# Nanobody design against a DUF504 domain-containing protein

A phenylalanine on a β-strand marked the site addressed on the target, a DUF504 domain-containing protein from a Euryarchaeota archaeon. The binder was a 116-residue nanobody. Nothing was measured experimentally; all structures and binding effects were computational predictions.

Target sequence: MGEPLFPRDVLNRIKWTSGSSLTRAQVVILHRGAPGDRKKIPGSQIISVGHLFFETTEATIPLHRILEIWYDGKLLFDRGSVRNKESD

Starting nanobody: QVQLQESGGGLVQAGGSLRLSCVASGRISSSDLGVWFRQAPGKERKFVAAISDDLTQYAESVKGRFTISRDNAKNTVHLQMNSLKPEDTAVYYCHSENIDTLREYWGKGTQVTVSS

Predicted complex (target, then binder):
């Protein structure tokens, strides 16, 4: 049984809903070595969304690394409650 | 602590097959992400295939030729590589990621060389 809300579902909803566009989205991923271990990926860089990974112009990234998804400044996905915020 | 060990690499003629294995020395859940990446000389590491529970995903360049599978009883992820091409030549890395904690583990890699 899957979770009620997955980052893949959120991204696909943005991509396929009339009047929506990934270009207005921003994805925050866990990225060790970046400030705060976070990296912002503009939705305009997203090429494809697979079952387990999404592809950007720079990398292929596991969907499970997505911490937040924002659309037009509104938070649509937040993984924070299930994560160990103090260590990896 | 999980350690990953790849095996099954080697030299093979174009059109041939190889089967890679990645054995984990620790507890791995079937829902954890199991991944193969590869890195050709002078190029960036690239995604090849992934598995989590019943879900699989393949890079377009290997779809239909490669099959990822998992044997949970043996803590092993496999990559069956058929119809190999010289462009498949690379070091193949096993990668695992805990789906809840996002802790990740990497193997040291195994060389696959496909001769024409």
């Amino acid at each position: 049984m899957g979770e009620p809300l997955f980052p893949r579902d959120v991204l696909n909803r943005i991509k396929w809903t009339s009047g929506s566009s990934l270009t207005r989205a921003q994805v925050v991923i866990l990225h060790r070595g970046a400030p705060g271990d976070r990296k912002k990926i503009p939705g305009s860089q997203i090429i494809s969304v697979g079952h387990l990974f999404f592809e950007t112009t720079e990398a292929t990234i596991p969907l499970h690394r997505i911490l937040e998804i924002w659309y037009d400044g509104k938070l649509l996905f937040d993984r924070g409650s299930v994560r160990n915020k103090e260590s990896d | 602590q999980v350690q990953l060990q790849e095996s099954g690499g080697g030299l093979v003629q174009a059109g041939g097959s190889l089967r890679l294995s990645c054995v984990a020395s620790g507890r791995i859940s079937s829902s954890d992400l199991g991944v193969w990446f590869r890195q050709a000389p002078g190029k960036e590491r690239k995604f090849v295939a992934a598995i989590s529970d019943d879900l699989t995903q393949y890079a377009e360049s290997v779809k239909g030729r490669f099959t990822i599978s998992r044997d949970n009883a043996k803590n092993t992820v496999h990559l069956q590589m058929n119809s190999l091409k010289p462009e498949d030549t690379a070091v193949y890395y096993c990668h695992s990621e805990n789906i809840d904690t996002l802790r990740e583990y990497w193997g040291k890699g195994t060389q696959v060389t496909v001769s024409s």

Numbering ran sequentially along each chain, without an antibody scheme. In the starting model, target Phe53 lay against binder Leu33, Val35, Phe37, Phe47, Ala50 and Gln57. The binder's CDR2 loop covered target Leu52, while its CDR3 met target Leu30, His64, Arg65 and Arg79. Each trial was made on, and compared with, the best design so far, called the working design.

1. Ile51Leu, in CDR2, was predicted to be neutral and was not kept. Both side chains only grazed target Leu52, so exchanging one isomer for the other probably changed little at the interface.

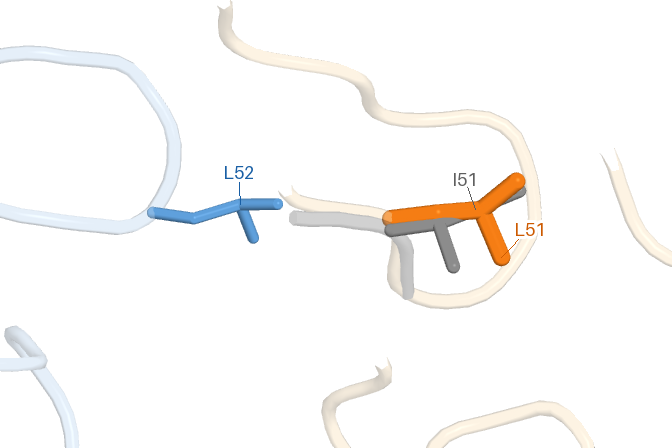
Ile51Leu beside target Leu52, with the old side chain in gray, the new one in orange and the target in blue. Only one of the repeated predictions is pictured each time, with dashes for its possible hydrogen bonds; only those that persist from model to model count as bonds in the text.

2. Val35Trp + Ala50Ile + Gln57Tyr + Asp100Trp badly underperformed in silico and was discarded. Binder Val35, Ala50 and Gln57 had all touched target Phe53, Gln57 had hydrogen-bonded to the target backbone, and Asp100 had brushed target Arg79. The variant could not be placed reliably. Three larger side chains around one ring may have crowded it.

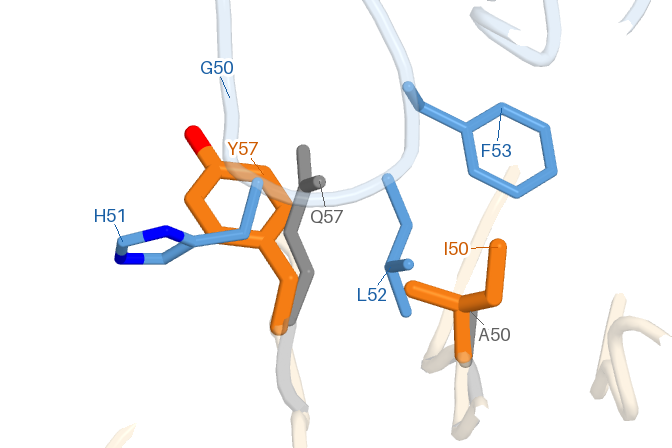
Gln57Tyr and Ala50Ile overlaid on the earlier pose, near target Gly50 to Phe53.

3. Glu97Trp + Arg103Asn, in CDR3, was predicted to be strongly deleterious and was dropped. Binder Glu97 had formed a salt bridge with target Arg65, whereas Arg103 had no consistent partner. No dependable complex emerged. Losing the charge pair was a plausible cause, though the swaps were not separated.

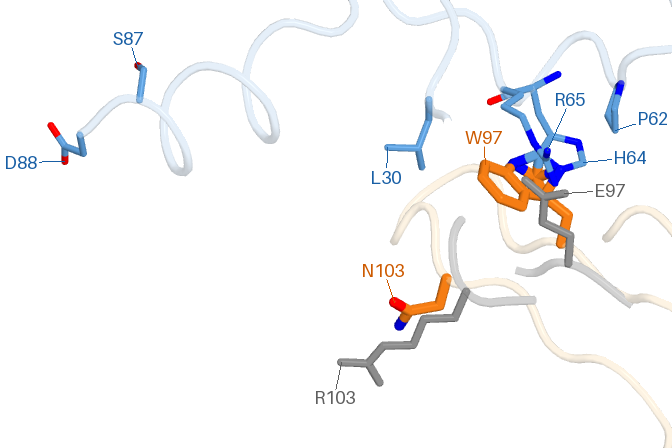
Glu97Trp and Arg103Asn, shown with target Pro62, His64 and Arg65.

4. Leu102Phe outperformed the starting nanobody in silico and became the working design. This CDR3 leucine had rested against target Leu30, His64 and Arg79; phenylalanine kept those contacts and added target Arg65. Its broad, flat ring probably suited the patch, since aromatics can stack against histidine and arginine.

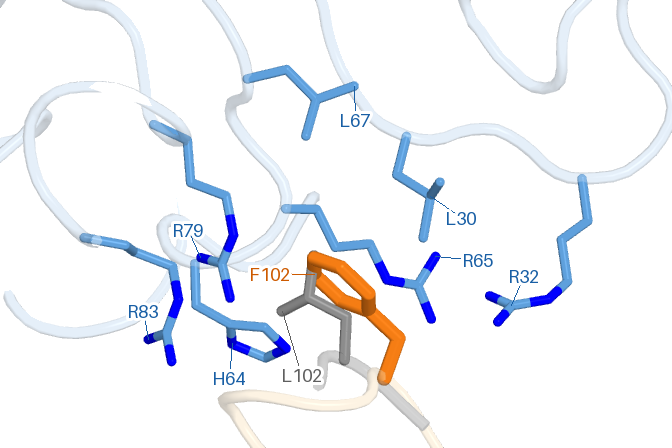
Leu102Phe among target Leu30, His64, Arg65 and Arg79.

5. Ile28Leu + Ser52Leu + Asp54Ser + Tyr58Phe was predicted to be beneficial, and all four swaps were carried forward. Of these positions, only 52 had a steady contact, meeting target Leu52 before and after. A leucine pair could bury more nonpolar surface, although no swap could be credited alone. Binder Leu33 meanwhile lost contact with target Pro62 and His64.

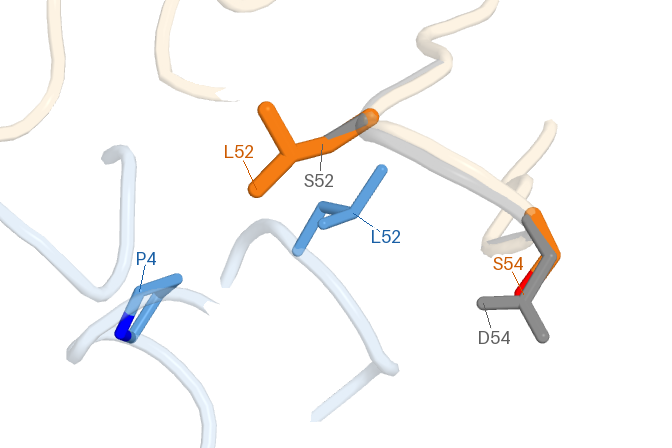
Ser52Leu and Asp54Ser, shown with target Pro4 and Leu52.

6. With Val35Tyr, the nanobody underperformed by a wide margin in silico, so valine stayed. Either CDR1 residue touched target Phe53, but contacts shifted elsewhere: binder Leu33 left target Leu52, binder Gln57 packed against it, and binder Asp100 lost a salt bridge to target Arg83. Tyrosine was probably too bulky for the space beside the target's ring.

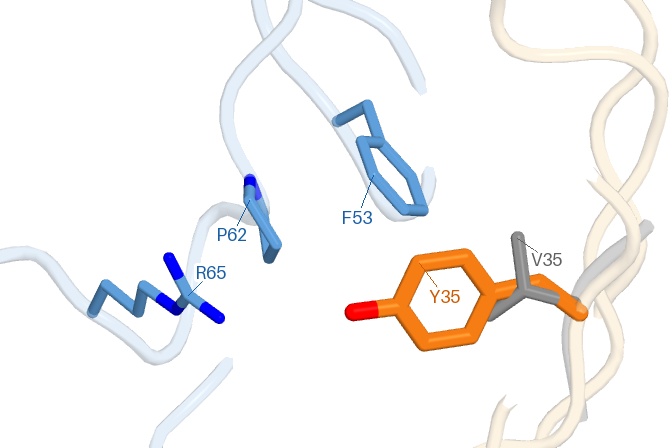
Val35Tyr with target Phe53, Pro62 and Arg65.

7. The predicted effect of Ile99Thr was neutral, and isoleucine was retained. Threonine gave up a contact with target Pro4 but still met target His64 and kept the position's backbone hydrogen bond to target Arg79. That bond needed no particular side chain, which may explain the tolerance.

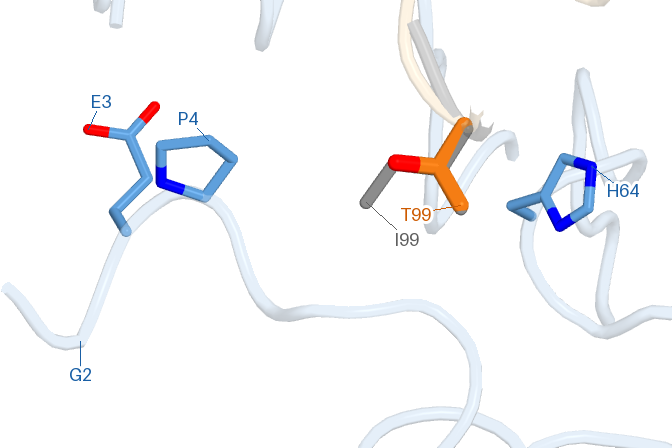
Ile99Thr near target Pro4 and His64.

8. Leu52Pro + Thr56Pro + Gln57Leu + Phe102Val was predicted to be highly deleterious and was rejected. No convincing binding mode was found. Leucine could not replace binder Gln57's hydrogen bonds to the target backbone, and valine offered far less surface than the binder's Phe102. The prolines, at positions that had faced target Leu52, might also have distorted CDR2.

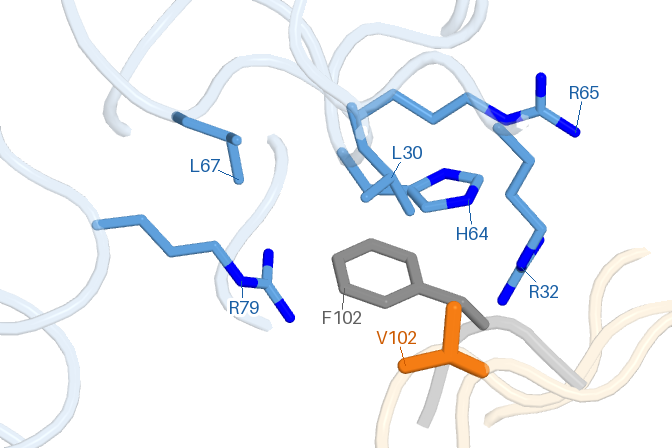
Phe102Val overlaid on the earlier pose, among target Leu30, His64, Arg65 and Arg79.

9. Leu52Ser + Thr101Leu + Phe102Glu + Arg103Tyr greatly underperformed the working design in silico and was set aside. Binder Leu101 took over the patch of target Leu30, His64, Arg65 and Arg79, while Glu102 and Tyr103 had no stable partners. CDR3 had apparently shifted to keep a nonpolar residue there. Binder Ser52 still touched target Leu52, though with a smaller, polar side chain.

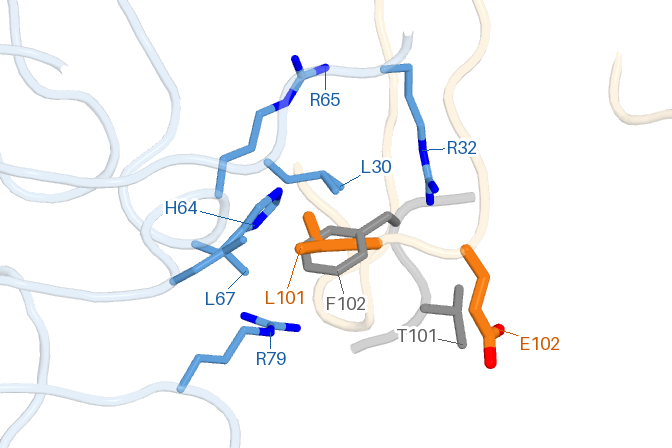
Thr101Leu and Phe102Glu with target Leu30, Arg32, His64, Arg65 and Arg79.

10. On its own, Phe102Glu was predicted to be deleterious, and phenylalanine stayed. Glutamate kept contact with target Leu30 and formed salt bridges with target Arg79 and Arg83, but no longer lay against His64 or Arg65. Binder Ile99 lost its backbone bond to target Arg79, and binder Asp100 its bridge to Arg83. The new charge pairs seemingly could not repay those losses.

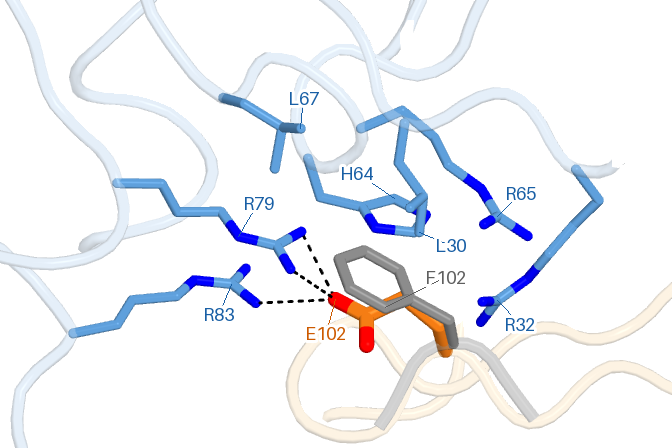
Phe102Glu with target Leu30, His64, Arg65, Arg79 and Arg83.

11. Leu55Ile + Asp100Tyr outperformed the working design in silico and replaced it. Binder position 55 stayed on target Leu52 and traded target Leu5 for His51. Binder Tyr100 kept the backbone bond to target Arg79 and exchanged the Arg83 salt bridge for packing against target Pro4 and Lys85. Binder Phe37 also picked up target Phe53, and binder Leu52 reached target Leu5. Broader nonpolar contact probably helped, though each swap's share was unresolved.

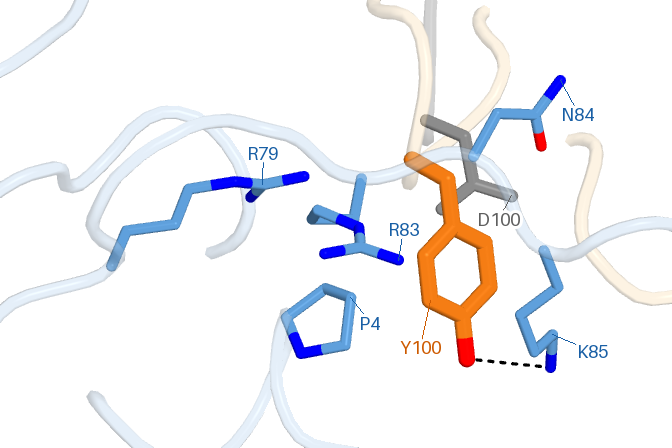
Asp100Tyr with target Pro4, Arg79, Arg83 and Lys85.

12. Leu52Ser + Ile55Leu, restoring two starting residues, was predicted to be strongly deleterious and was not adopted. Both positions still met target Leu52, but 52 lost target Leu5 and 55 lost target His51. Binder Leu33 and Ile99 also parted from target Leu52 and Pro4, respectively. This suggested that CDR2 packing helped seat the wider interface.

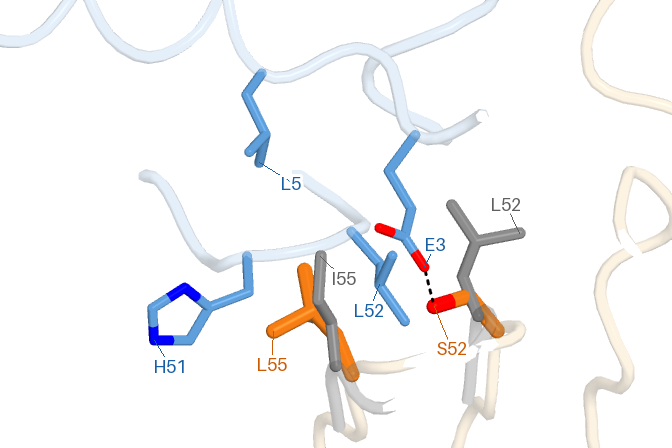
Ile55Leu and Leu52Ser near target Leu5, His51 and Leu52.

13. In silico, Leu33Lys + Ile51Ala + Ile55Trp + Phe102Ser severely underperformed, leaving the working design unchanged. Its placement was too uncertain to assign contacts. Likely liabilities included a charge where binder Leu33 had covered target Leu52 and Phe53, extra bulk beside target His51, and removal of the binder's Phe102 ring.

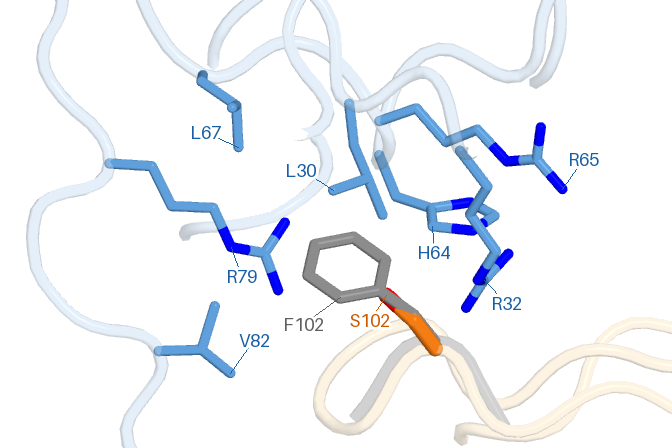
Phe102Ser overlaid on the earlier pose, with target Leu30, His64, Arg65, Arg79 and Val82.

14. Asn98Glu + Phe102Trp was predicted to be very deleterious and was dropped. Binder position 98 only skimmed target His64 either way. Tryptophan reached target Leu67 and hydrogen-bonded to the His64 backbone, but lost phenylalanine's packing with target His64 and Val82 and its backbone bond to target Arg32. Binder Tyr100 also lost its bond to target Arg79. The larger ring may have displaced CDR3, though the added charge could have contributed.

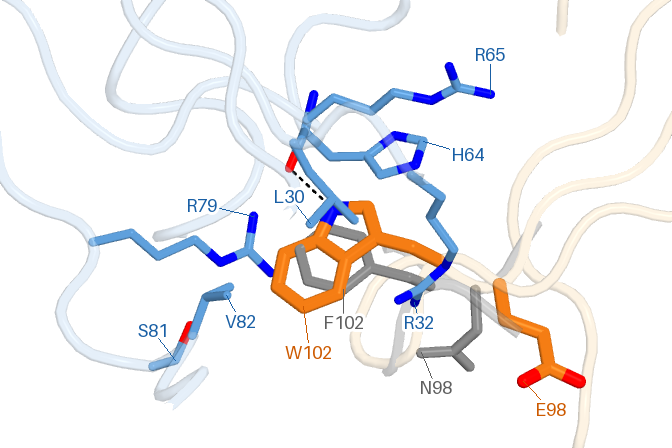
Phe102Trp and Asn98Glu with target Arg32, His64, Arg79 and Val82.

15. Leu52Tyr + Gln57Met underperformed heavily in silico and was discarded. Tyrosine preserved the contacts with target Leu5 and Leu52. Methionine packed against target Gly50, Leu52 and Phe53 but lacked glutamine's hydrogen bonds to the backbone of target His51, Leu52 and Phe53. Binder Phe37 also lost target Phe53. The missing amide seemed the likelier cause, although it was not tested alone.

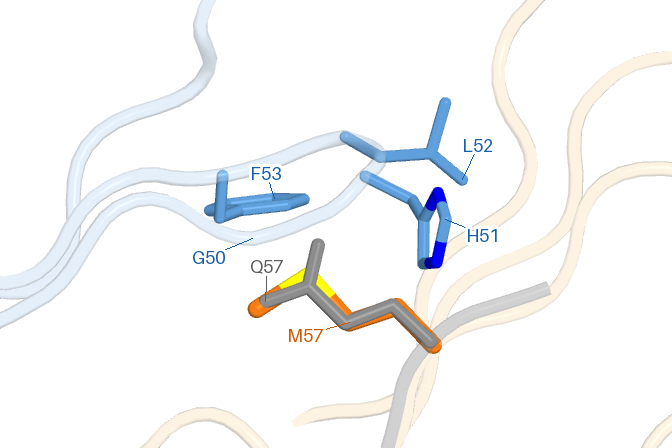
Gln57Met beside target Gly50, His51, Leu52 and Phe53.

16. A strongly deleterious effect was predicted for Leu33Trp + Ala50Asn + Phe102Tyr + Glu104Ile, and none was kept. The model gave no trustworthy complex. The swaps added bulk and polarity around target Phe53, put a hydroxyl on the binder's Phe102 ring, and removed the acid that had paired with target Arg32 and Arg65. Any of these could have mattered.

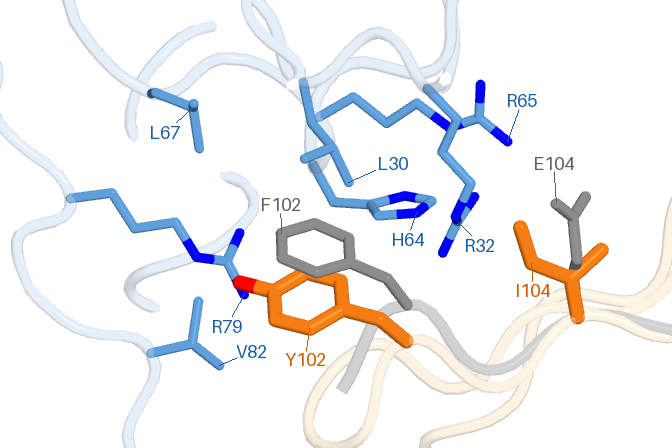
Phe102Tyr and Glu104Ile overlaid on the earlier pose, with target Arg32, His64, Arg65 and Arg79.

17. Gln57Asn + Glu104Pro sharply underperformed in silico and was rejected. The shorter asparagine kept the bonds to the target backbone but packed against target Leu52 instead of Gly50 and Phe53. Proline lost the salt bridges to target Arg32 and Arg65, and binder Phe102 lost its backbone bond to Arg32. Retaining the amide was evidently not enough to offset these changes.

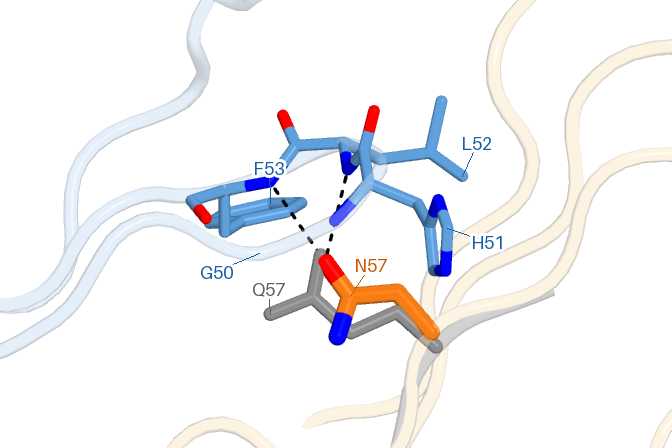
Gln57Asn alongside target Gly50 to Phe53.

The best design came from trial 11 and far outperformed the starting nanobody in silico, with a confidently predicted interface. It carried Ile28Leu + Ser52Leu + Asp54Ser + Leu55Ile + Tyr58Phe + Asp100Tyr + Leu102Phe.

Final nanobody: QVQLQESGGGLVQAGGSLRLSCVASGRLSSSDLGVWFRQAPGKERKFVAAILDSITQFAESVKGRFTISRDNAKNTVHLQMNSLKPEDTAVYYCHSENIYTFREYWGKGTQVTVSS

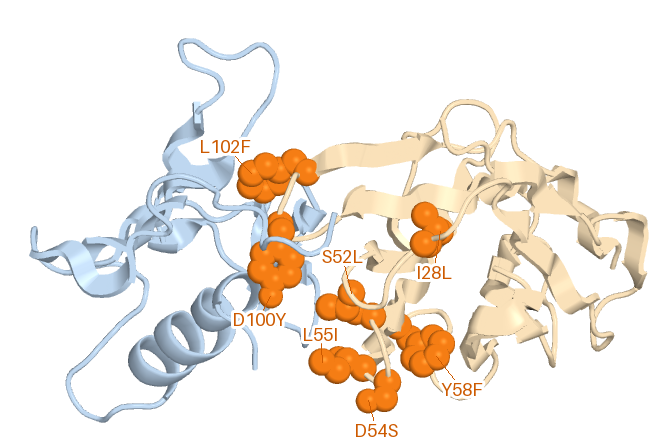
The final complex, with the target in pale blue, the binder in pale orange and side chains changed from the start as orange spheres.

Around target Phe53, the predictions favored a nonpolar cradle of binder Leu33, Val35, Phe37, Phe47 and Ala50, with position 35 kept small. Beside it, they favored aliphatic residues at binder 52 and 55 over target Leu52, and glutamine at 57 to bond with the target backbone.

In CDR3, they favored phenylalanine at 102 against target Leu30, His64, Arg65 and Arg79, with glutamates at 97 and 104 pairing with target Arg65 and, for 104, Arg32. Binder Ile99 and Tyr100 covered target Pro4 and made backbone bonds to target Arg79, with threonine tolerated at 99.

Single swaps argued against tyrosine at binder 35 and glutamate at 102, despite the target arginines near the latter. Combined swaps argued, less specifically, against crowding target Phe53, prolines in CDR2, removing the binder's Gln57 amide or either interface glutamate, and much smaller or larger side chains at 102.